Tuning a minibinder against an HxlR family regulator

A tyrosine on a helix, with arginines on the helix, loops and strand around it, marks this site on an HxlR family transcriptional regulator from Tistrella.

The target's sequence, possibly one domain of the protein, is: MRWNELDEEHCSIARTLSIIGDRWTLLILRECFMRVRRFEYFQNRLGITRHVLADRLRKLVEAGLLVRVPYQERPLREEYRLTEKGLDIYPVLMSILSWGDRWRTDSEGVPVLHRHLDCGHHFRPVVSCSECGEPLDPRRVSPEPGPGITDEAALRYFTFGRHGSSGALQAHPQPAPTDDDGAVD

The starting design, a 68-residue minibinder that faces the site with its first two helices, is: GSEEEEAAHQAGLKELDQKIHKFFFNIKNPYEMFIFIRLEDLKDLAQKGDKEALEKAMALVKEAIANQ

The predicted pose of the binder on its target:
């Protein structure tokens, strides 16, 4: 059973994907965190067409993740800088990177290390429960209706369709990974 | 402060920007991107008036270009 289609427009993930769900947009944001700020620098780094890049940068500005900042007046030239809202996407990018470093590499270790300046260590992100600090385990979580669900039919689906026991996600069995499958720690 | 000091600082920022541009378009390996990150961070400080950051950035970018 899928969620009813009315919830797709109210899903925070779906709303986020309307901004960043394109293959280029996350890569553009990655470059922003590498201090790439100028249109022609993005083109050089990504090999993206001018039309697609202009469209994606405009959407990021409209969504409030980037802001145009003049760096030259005659002629007027602008660069794109991350806003506070834009900076807040960093943990999302780092989580994508961490999953990719574990499951989508087949070779010589990660190409980029990340240092936590406060503690001095190289780090990887850990997504933890805001209430107890323990790392999240998809086998030990359960979604529930939140205050944003006001559709009576959707609310009944969440309460009526459950059997009263916590069903936990399980991975389907597969061959155990080897050391050369690119797992990292 | 003086008008002459401010004009020299702004000219230095313009020169730095031009050299970073030259460096950037000649980047050939990932290590050079870490230099670019450092240069942009120093430029941000220099744009806020930090003269030491401007001097460090100019020295770094000139050395980086020479090594390309």

All structures and binding changes here are computed, and none is confirmed by measurement. Each trial makes its swaps in the binder, starting from the best design so far, and is judged against that design.

True or false: p.Gln47Lys, at a second-helix glutamine that grazes the target's Arg81, is predicted to weaken binding? True, so it is dropped. The lysine puts a positive charge near that arginine, and repulsion is a plausible cost.

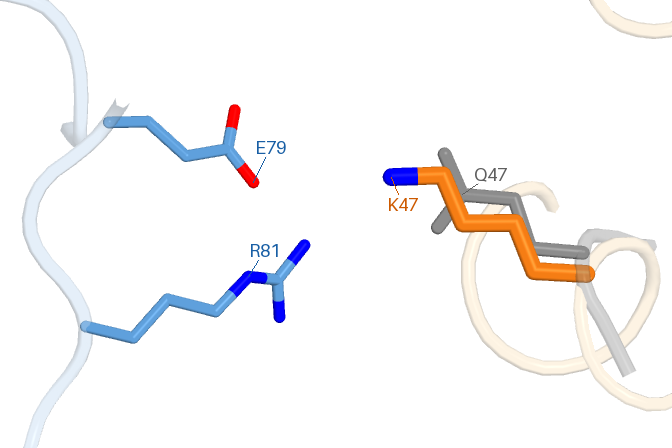
The p.Gln47Lys swap near the target's Glu79 and Arg81, with the old side chain gray, the new one orange and target residues blue. Here and below, any dashes link polar atoms that lie close in one sampled model; the text counts only contacts that most of the models share.

The binder's Phe24, on the first helix, lies against the target's Tyr41, Asn44 and Arg45, while its Asp41, on the second, forms a salt bridge with the target's Arg35. Is p.Phe24Leu + p.Asp41Trp a predicted gain, loss or neutral change? A large loss. No reliable bound arrangement emerges. Losing either the broad ring or the charge pair could be responsible.

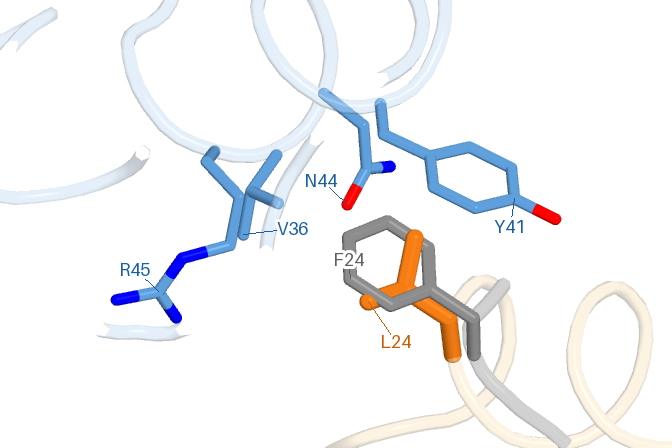
The p.Phe24Leu swap beside the target's Val36, Tyr41, Asn44 and Arg45.

Is predicted binding better, worse or the same with p.Tyr31Lys, at a second-helix tyrosine with no lasting target contact? Better, and the swap is carried forward. The lysine makes no lasting contact either, so the contacts do not explain the gain.

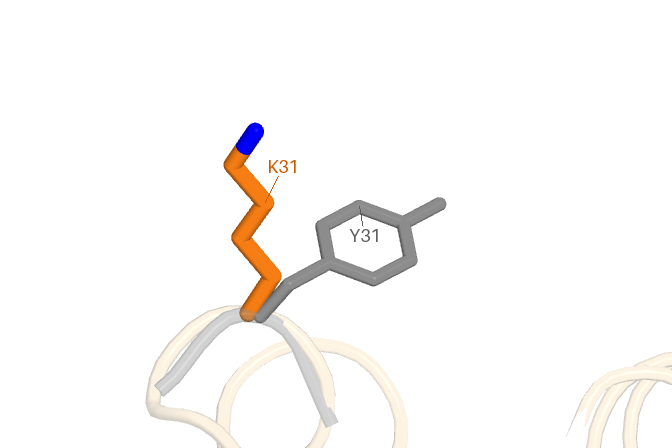
The p.Tyr31Lys swap, with no target residue near enough to be drawn.

Is p.Asp41Pro, replacing the aspartate paired with the target's Arg35, worth making for tighter binding? No, it is predicted to bind far worse, and the complex cannot be modelled with confidence. Proline removes the charge and tends to disrupt a helix, so the damage may go beyond the salt bridge.

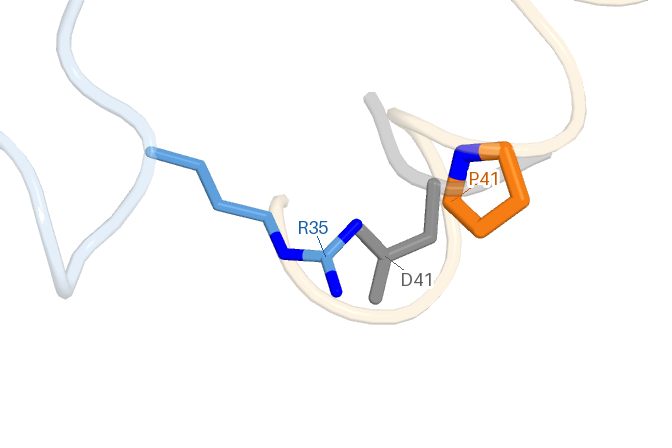
The p.Asp41Pro swap beside the target's Arg35.

On the first helix, the binder's Phe25 rests against the target's Glu40, Tyr41 and Asn44. Would p.Phe25Met loosen the modelled grip? No, it stays about the same, and the swap is not kept. Methionine retains only the contact with the target's Tyr41, while the binder's Phe24 picks up the target's Val36, which may compensate.

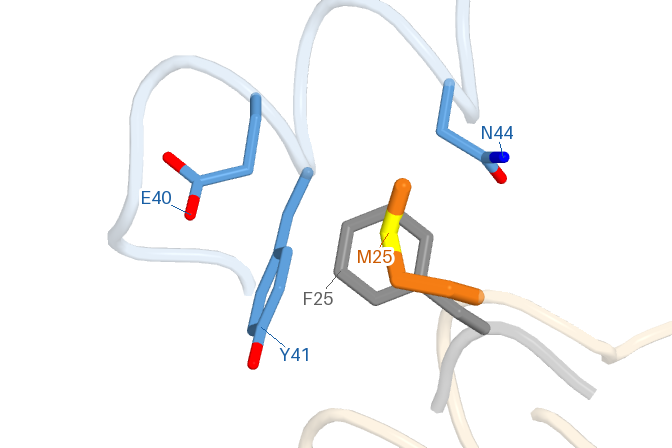
The p.Phe25Met swap beside the target's Glu40, Tyr41 and Asn44.

The binder's Asp17, on the first helix, forms a salt bridge with the target's Arg38, and its Phe34, on the second, brushes the target's Val112. Will p.Asp17Asn + p.Phe34Val engage the target more strongly? No, far less strongly by prediction, with no dependable placement of the binder. Asparagine has aspartate's shape without its charge, making the salt bridge a suspect, but valine also suits helices poorly.

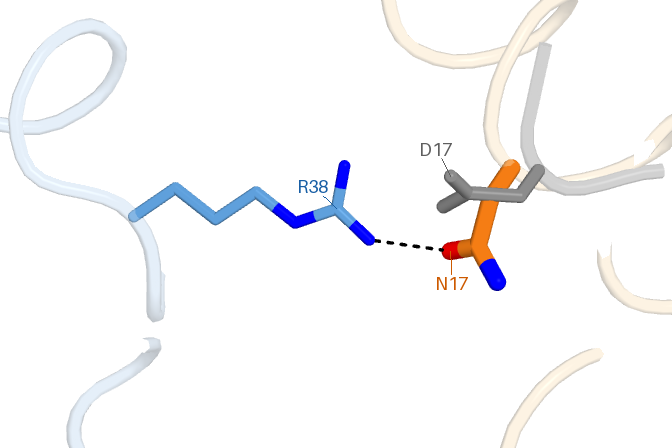
The p.Asp17Asn swap beside the target's Arg38.

The binder's first-helix His21 hydrogen-bonds to the target's Tyr41, and its second-helix Glu40 lies along the target's Arg35 while pairing with Arg37. True or false: p.His21Glu + p.Glu40Gln is predicted to bind less tightly? False; it is predicted to bind more tightly, and both swaps are kept. Glu21 hydrogen-bonds to the target's Tyr41 and nestles against it. Gln40 gives up the salt bridge but stays along the target's Arg35 and hydrogen-bonds to its backbone. An amide can donate such a bond where a carboxylate cannot, though either swap could supply the gain.

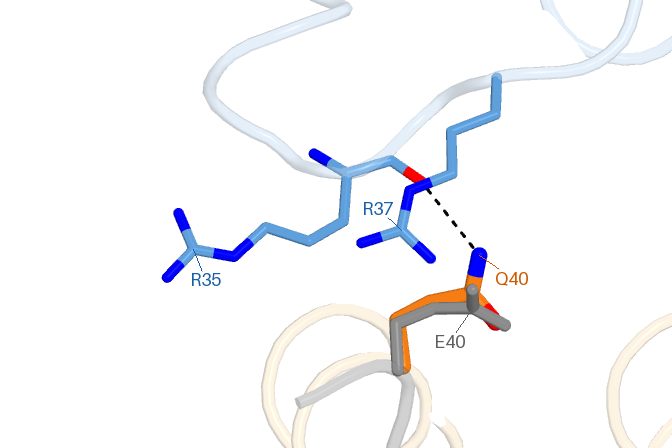
The p.Glu40Gln swap beside the target's Arg35 and Arg37.

How would you label p.Phe24Leu + p.Gln40Tyr, which replaces the ring against the target's Tyr41, Asn44 and Arg45 and the amide bonded to its Arg35 backbone: gain, loss or neutral? A large predicted loss. The binder's position becomes uncertain, as in the earlier trial with Leu24. That casts suspicion on the leucine, although tyrosine may also be too bulky at position 40.

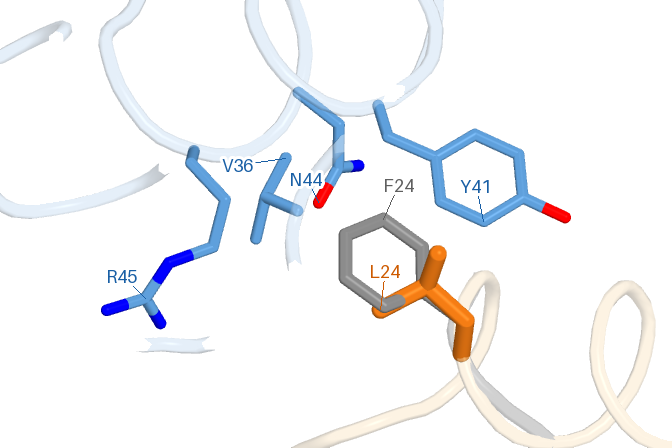
The p.Phe24Leu swap, with the variant laid onto the earlier design's pose, beside the target's Val36, Tyr41, Asn44 and Arg45.

Is p.Phe24Ala + p.Phe34Arg, removing that same ring and the one touching the target's Val112, better, worse or the same? Far worse by prediction, with no trustworthy model of the complex. Alanine would leave a gap against the target's helix, and arginine adds positive charge to a binder facing an arginine-rich site. Either could matter.

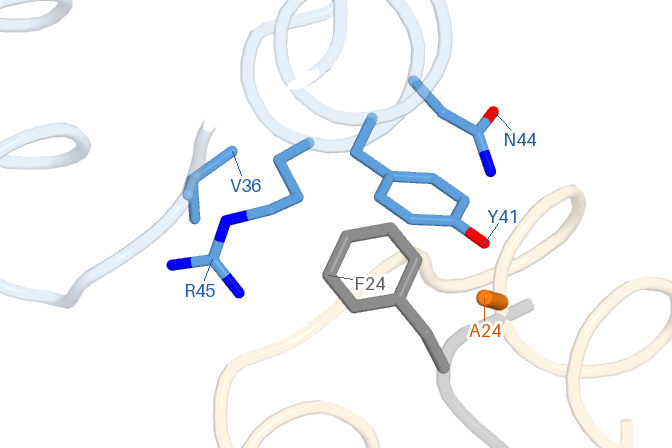
The p.Phe24Ala swap beside the target's Val36, Tyr41, Asn44 and Arg45.

The binder's Asn29 sits in a loop without a steady target contact, and its Gln47 grazes the target's Arg81. Would p.Asn29Ser + p.Gln47Lys be worth synthesizing? Probably not; predicted binding looks unchanged, and neither swap is kept. Serine gains no steady contact, and lysine again sits near the arginine. Any repulsion seems modest enough to be masked by the serine or the swaps adopted since.

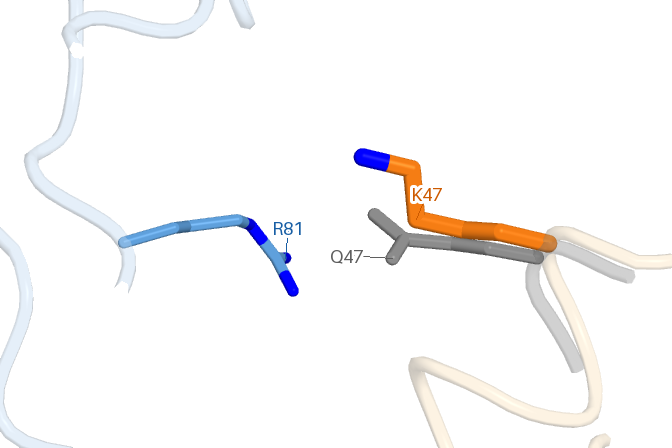
The p.Gln47Lys swap beside the target's Arg81.

The binder's Lys19, on the first helix, has no regular target partner, while its Phe34 touches the target's Val112. Would p.Lys19Leu + p.Phe34His cost the binder its grip? No, the predicted grip tightens, and both swaps join the best design so far. Neither new residue holds a steady target contact, so the Val112 contact appears dispensable. Leucine might steady the helix, but the contacts leave the gain unexplained.

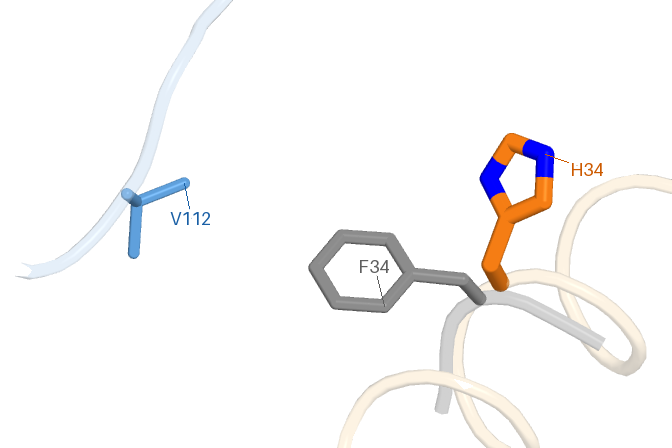
The p.Phe34His swap near the target's Val112.

On the second helix, the binder's Lys43 lies near the target's Arg38, two positive charges side by side. Will p.Lys43Glu strengthen the engagement? No, it is predicted to be far weaker. The glutamate finds no steady partner, and the binder loses the hydrogen bonds from Glu21 to the target's Tyr41 and from Gln40 to the target's Arg35 backbone. The lysine may help position its neighbours despite the like charge.

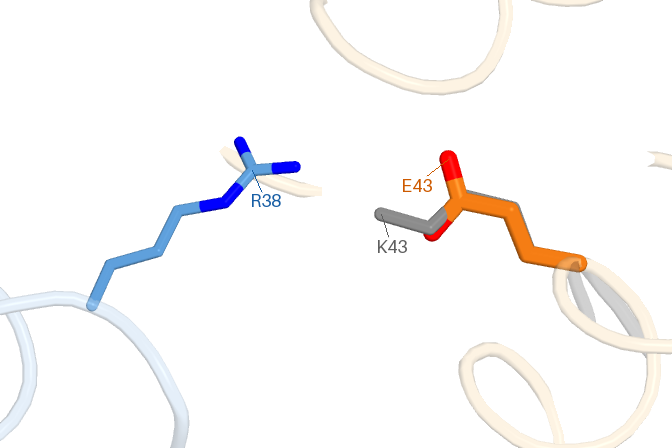
The p.Lys43Glu swap near the target's Arg38.

The binder's second-helix Asp44 forms salt bridges with the target's Arg37 and Arg81, and its Phe24 covers the target's Tyr41, Asn44 and Arg45. True or false: p.Phe24Tyr + p.Asp44Glu lowers predicted affinity? True, by a wide margin. Yet both salt bridges survive, and tyrosine keeps the ring's contacts and adds a hydrogen bond to the target's Tyr41 backbone. The contacts do not account for the loss; the hydroxyl or the longer acid may strain a close fit.

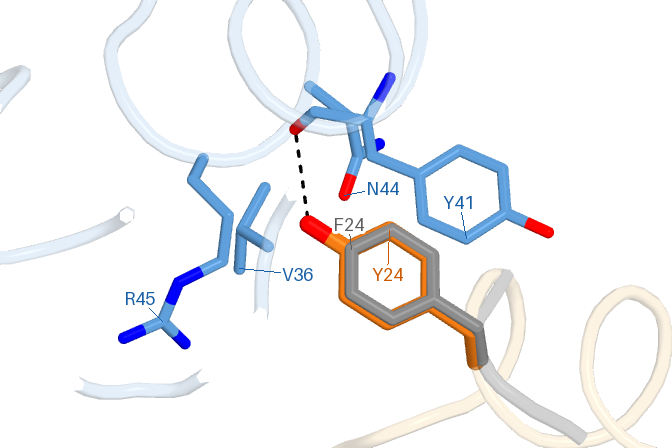
The p.Phe24Tyr swap beside the target's Val36, Tyr41, Asn44 and Arg45.

Does p.Asp17Trp, replacing the aspartate paired with the target's Arg38, count as a gain, a loss or neutral? A large predicted loss. Tryptophan reaches the target's Tyr71 and Arg77, but the salt bridge disappears, as does the hydrogen bond from the binder's Glu21 to the target's Tyr41. Together with the asparagine trial, this suggests that the position needs its negative charge.

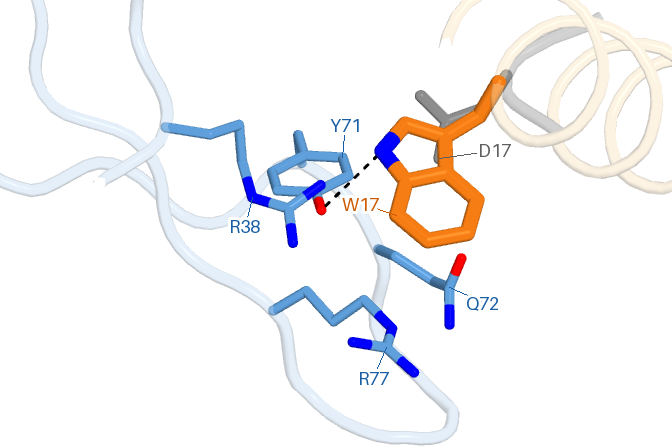
The p.Asp17Trp swap among the target's Arg38, Tyr71, Gln72 and Arg77.

Between them, the binder's Phe24 and Phe25 cover the target's Glu40, Tyr41, Asn44 and Arg45. Does p.Phe24Asn + p.Phe25Leu make predicted binding better, worse or the same? Far worse. Asparagine meets only the target's Tyr41, leucine just skims the target's Asn44, and the binder's Glu21 loses its hydrogen bond. The smaller pair probably covers too little of the target's helix.

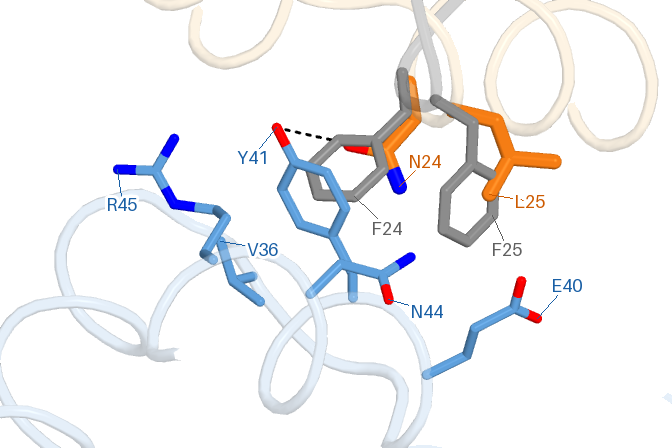
The p.Phe24Asn + p.Phe25Leu swaps beside the target's Val36, Glu40, Tyr41, Asn44 and Arg45.

If tighter binding is the goal, is it worth making p.Ile37Ala, at a second-helix isoleucine that leans on the target's Met34 and Arg35? Probably not; predicted binding is about the same, so isoleucine stays. Alanine only brushes those two residues, which suggests that bulk here contributes little.

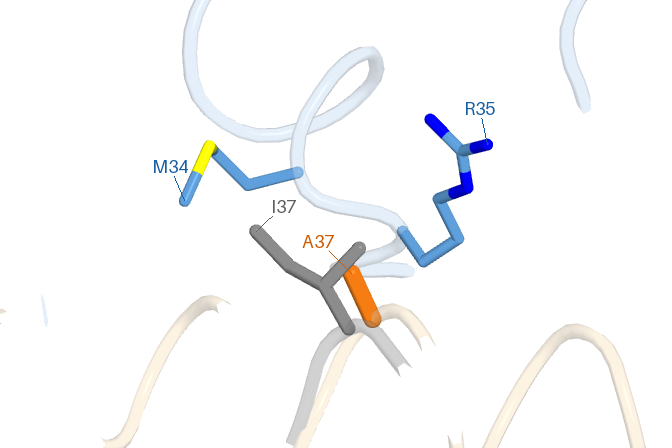
The p.Ile37Ala swap beside the target's Met34 and Arg35.

The binder's Gln40 bonds to the backbone of the target's Arg35, and its Lys43 sits near the target's Arg38. Would p.Gln40Trp + p.Lys43Tyr loosen the grip? Yes, the predicted grip loosens. Tryptophan spreads over the target's Arg35, Arg37 and Arg38, and tyrosine grazes Arg38, but the backbone bond is gone, along with that of the binder's Glu21 to the target's Tyr41. Rings can stack well on arginines, yet here that apparently fails to repay what is lost.

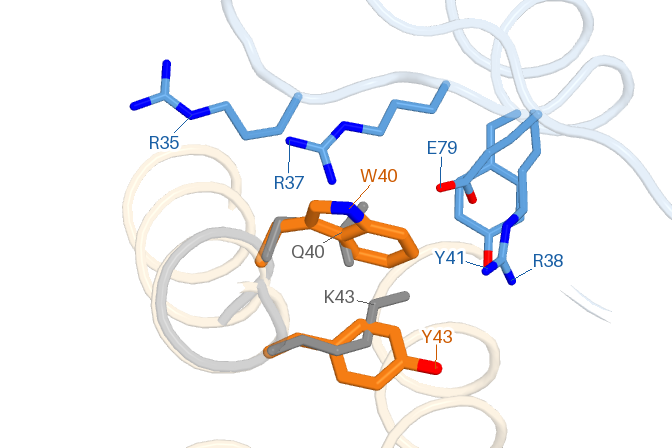
The p.Gln40Trp + p.Lys43Tyr swaps among the target's Arg35, Arg37, Arg38, Tyr41 and Glu79.

The binder's Phe25 meets the target's Glu40, Tyr41 and Asn44, and its Ile37 meets the target's Met34 and Arg35. Will p.Phe25Ile + p.Ile37Leu engage the target more strongly? No, far less strongly in the prediction. Leu37 keeps both contacts, whereas Ile25 only skims the target's Asn44, and the binder's Glu21 again loses its hydrogen bond. Position 25 is the likelier cause: phenylalanine and methionine reach the target's Tyr41, while the shorter, branched leucine and isoleucine do not.

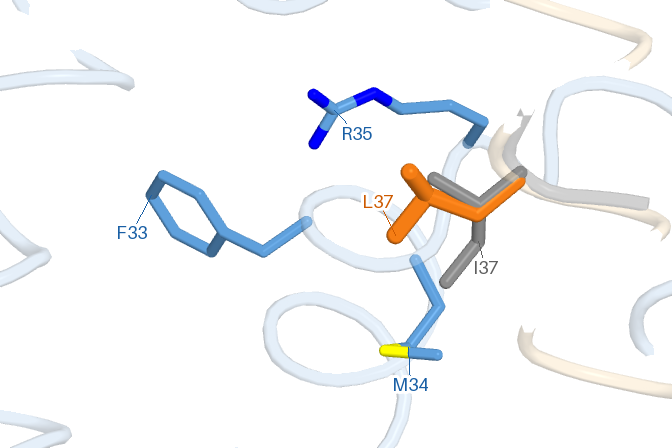
The p.Ile37Leu swap beside the target's Phe33, Met34 and Arg35.

The best design overall carries p.Lys19Leu + p.His21Glu + p.Tyr31Lys + p.Phe34His + p.Glu40Gln. It is predicted to bind far better than the starting design, with a confidently modelled interface.

Its sequence is: GSEEEEAAHQAGLKELDQLIEKFFFNIKNPKEMHIFIRLQDLKDLAQKGDKEALEKAMALVKEAIANQ

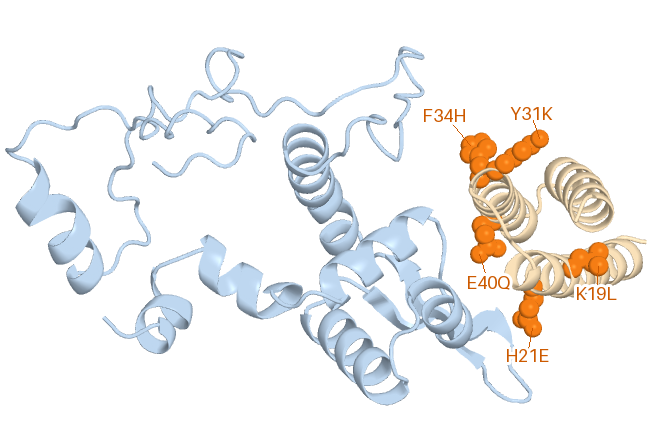
The whole final complex, with the target pale blue, the binder pale orange and the side chains that differ from the start as orange spheres.

For this target, the predictions favor a hydrophobic patch around its Tyr41, flanked by acids that meet its arginines. In the binder, they favor phenylalanine at 24, although every replacement there came with a second swap, and a long nonpolar side chain, phenylalanine or methionine, at 25. The binder's Met33 and Phe36, both untested, extend the patch to the target's Arg45, Arg35 and Val36, while position 37 tolerates alanine.

The favored acids are the binder's Asp17 facing the target's Arg38, Asp41 facing the target's Arg35, and Asp44 facing the target's Arg37 and Arg81. The binder's Glu21 and Gln40, adopted together, supply hydrogen bonds to the target's Tyr41 and to the backbone of its Arg35. The predictions also favor the binder's Lys31 and, as a pair, Leu19 and His34, though none has a steady target contact.

They argue against removing those aspartates, putting proline in the second helix, or placing short branched side chains at binder position 25 or large rings at 40. Lysine at 47 brings no predicted benefit. Nor does every target arginine call for another acid: at binder position 43, the predictions strongly favor lysine over glutamate.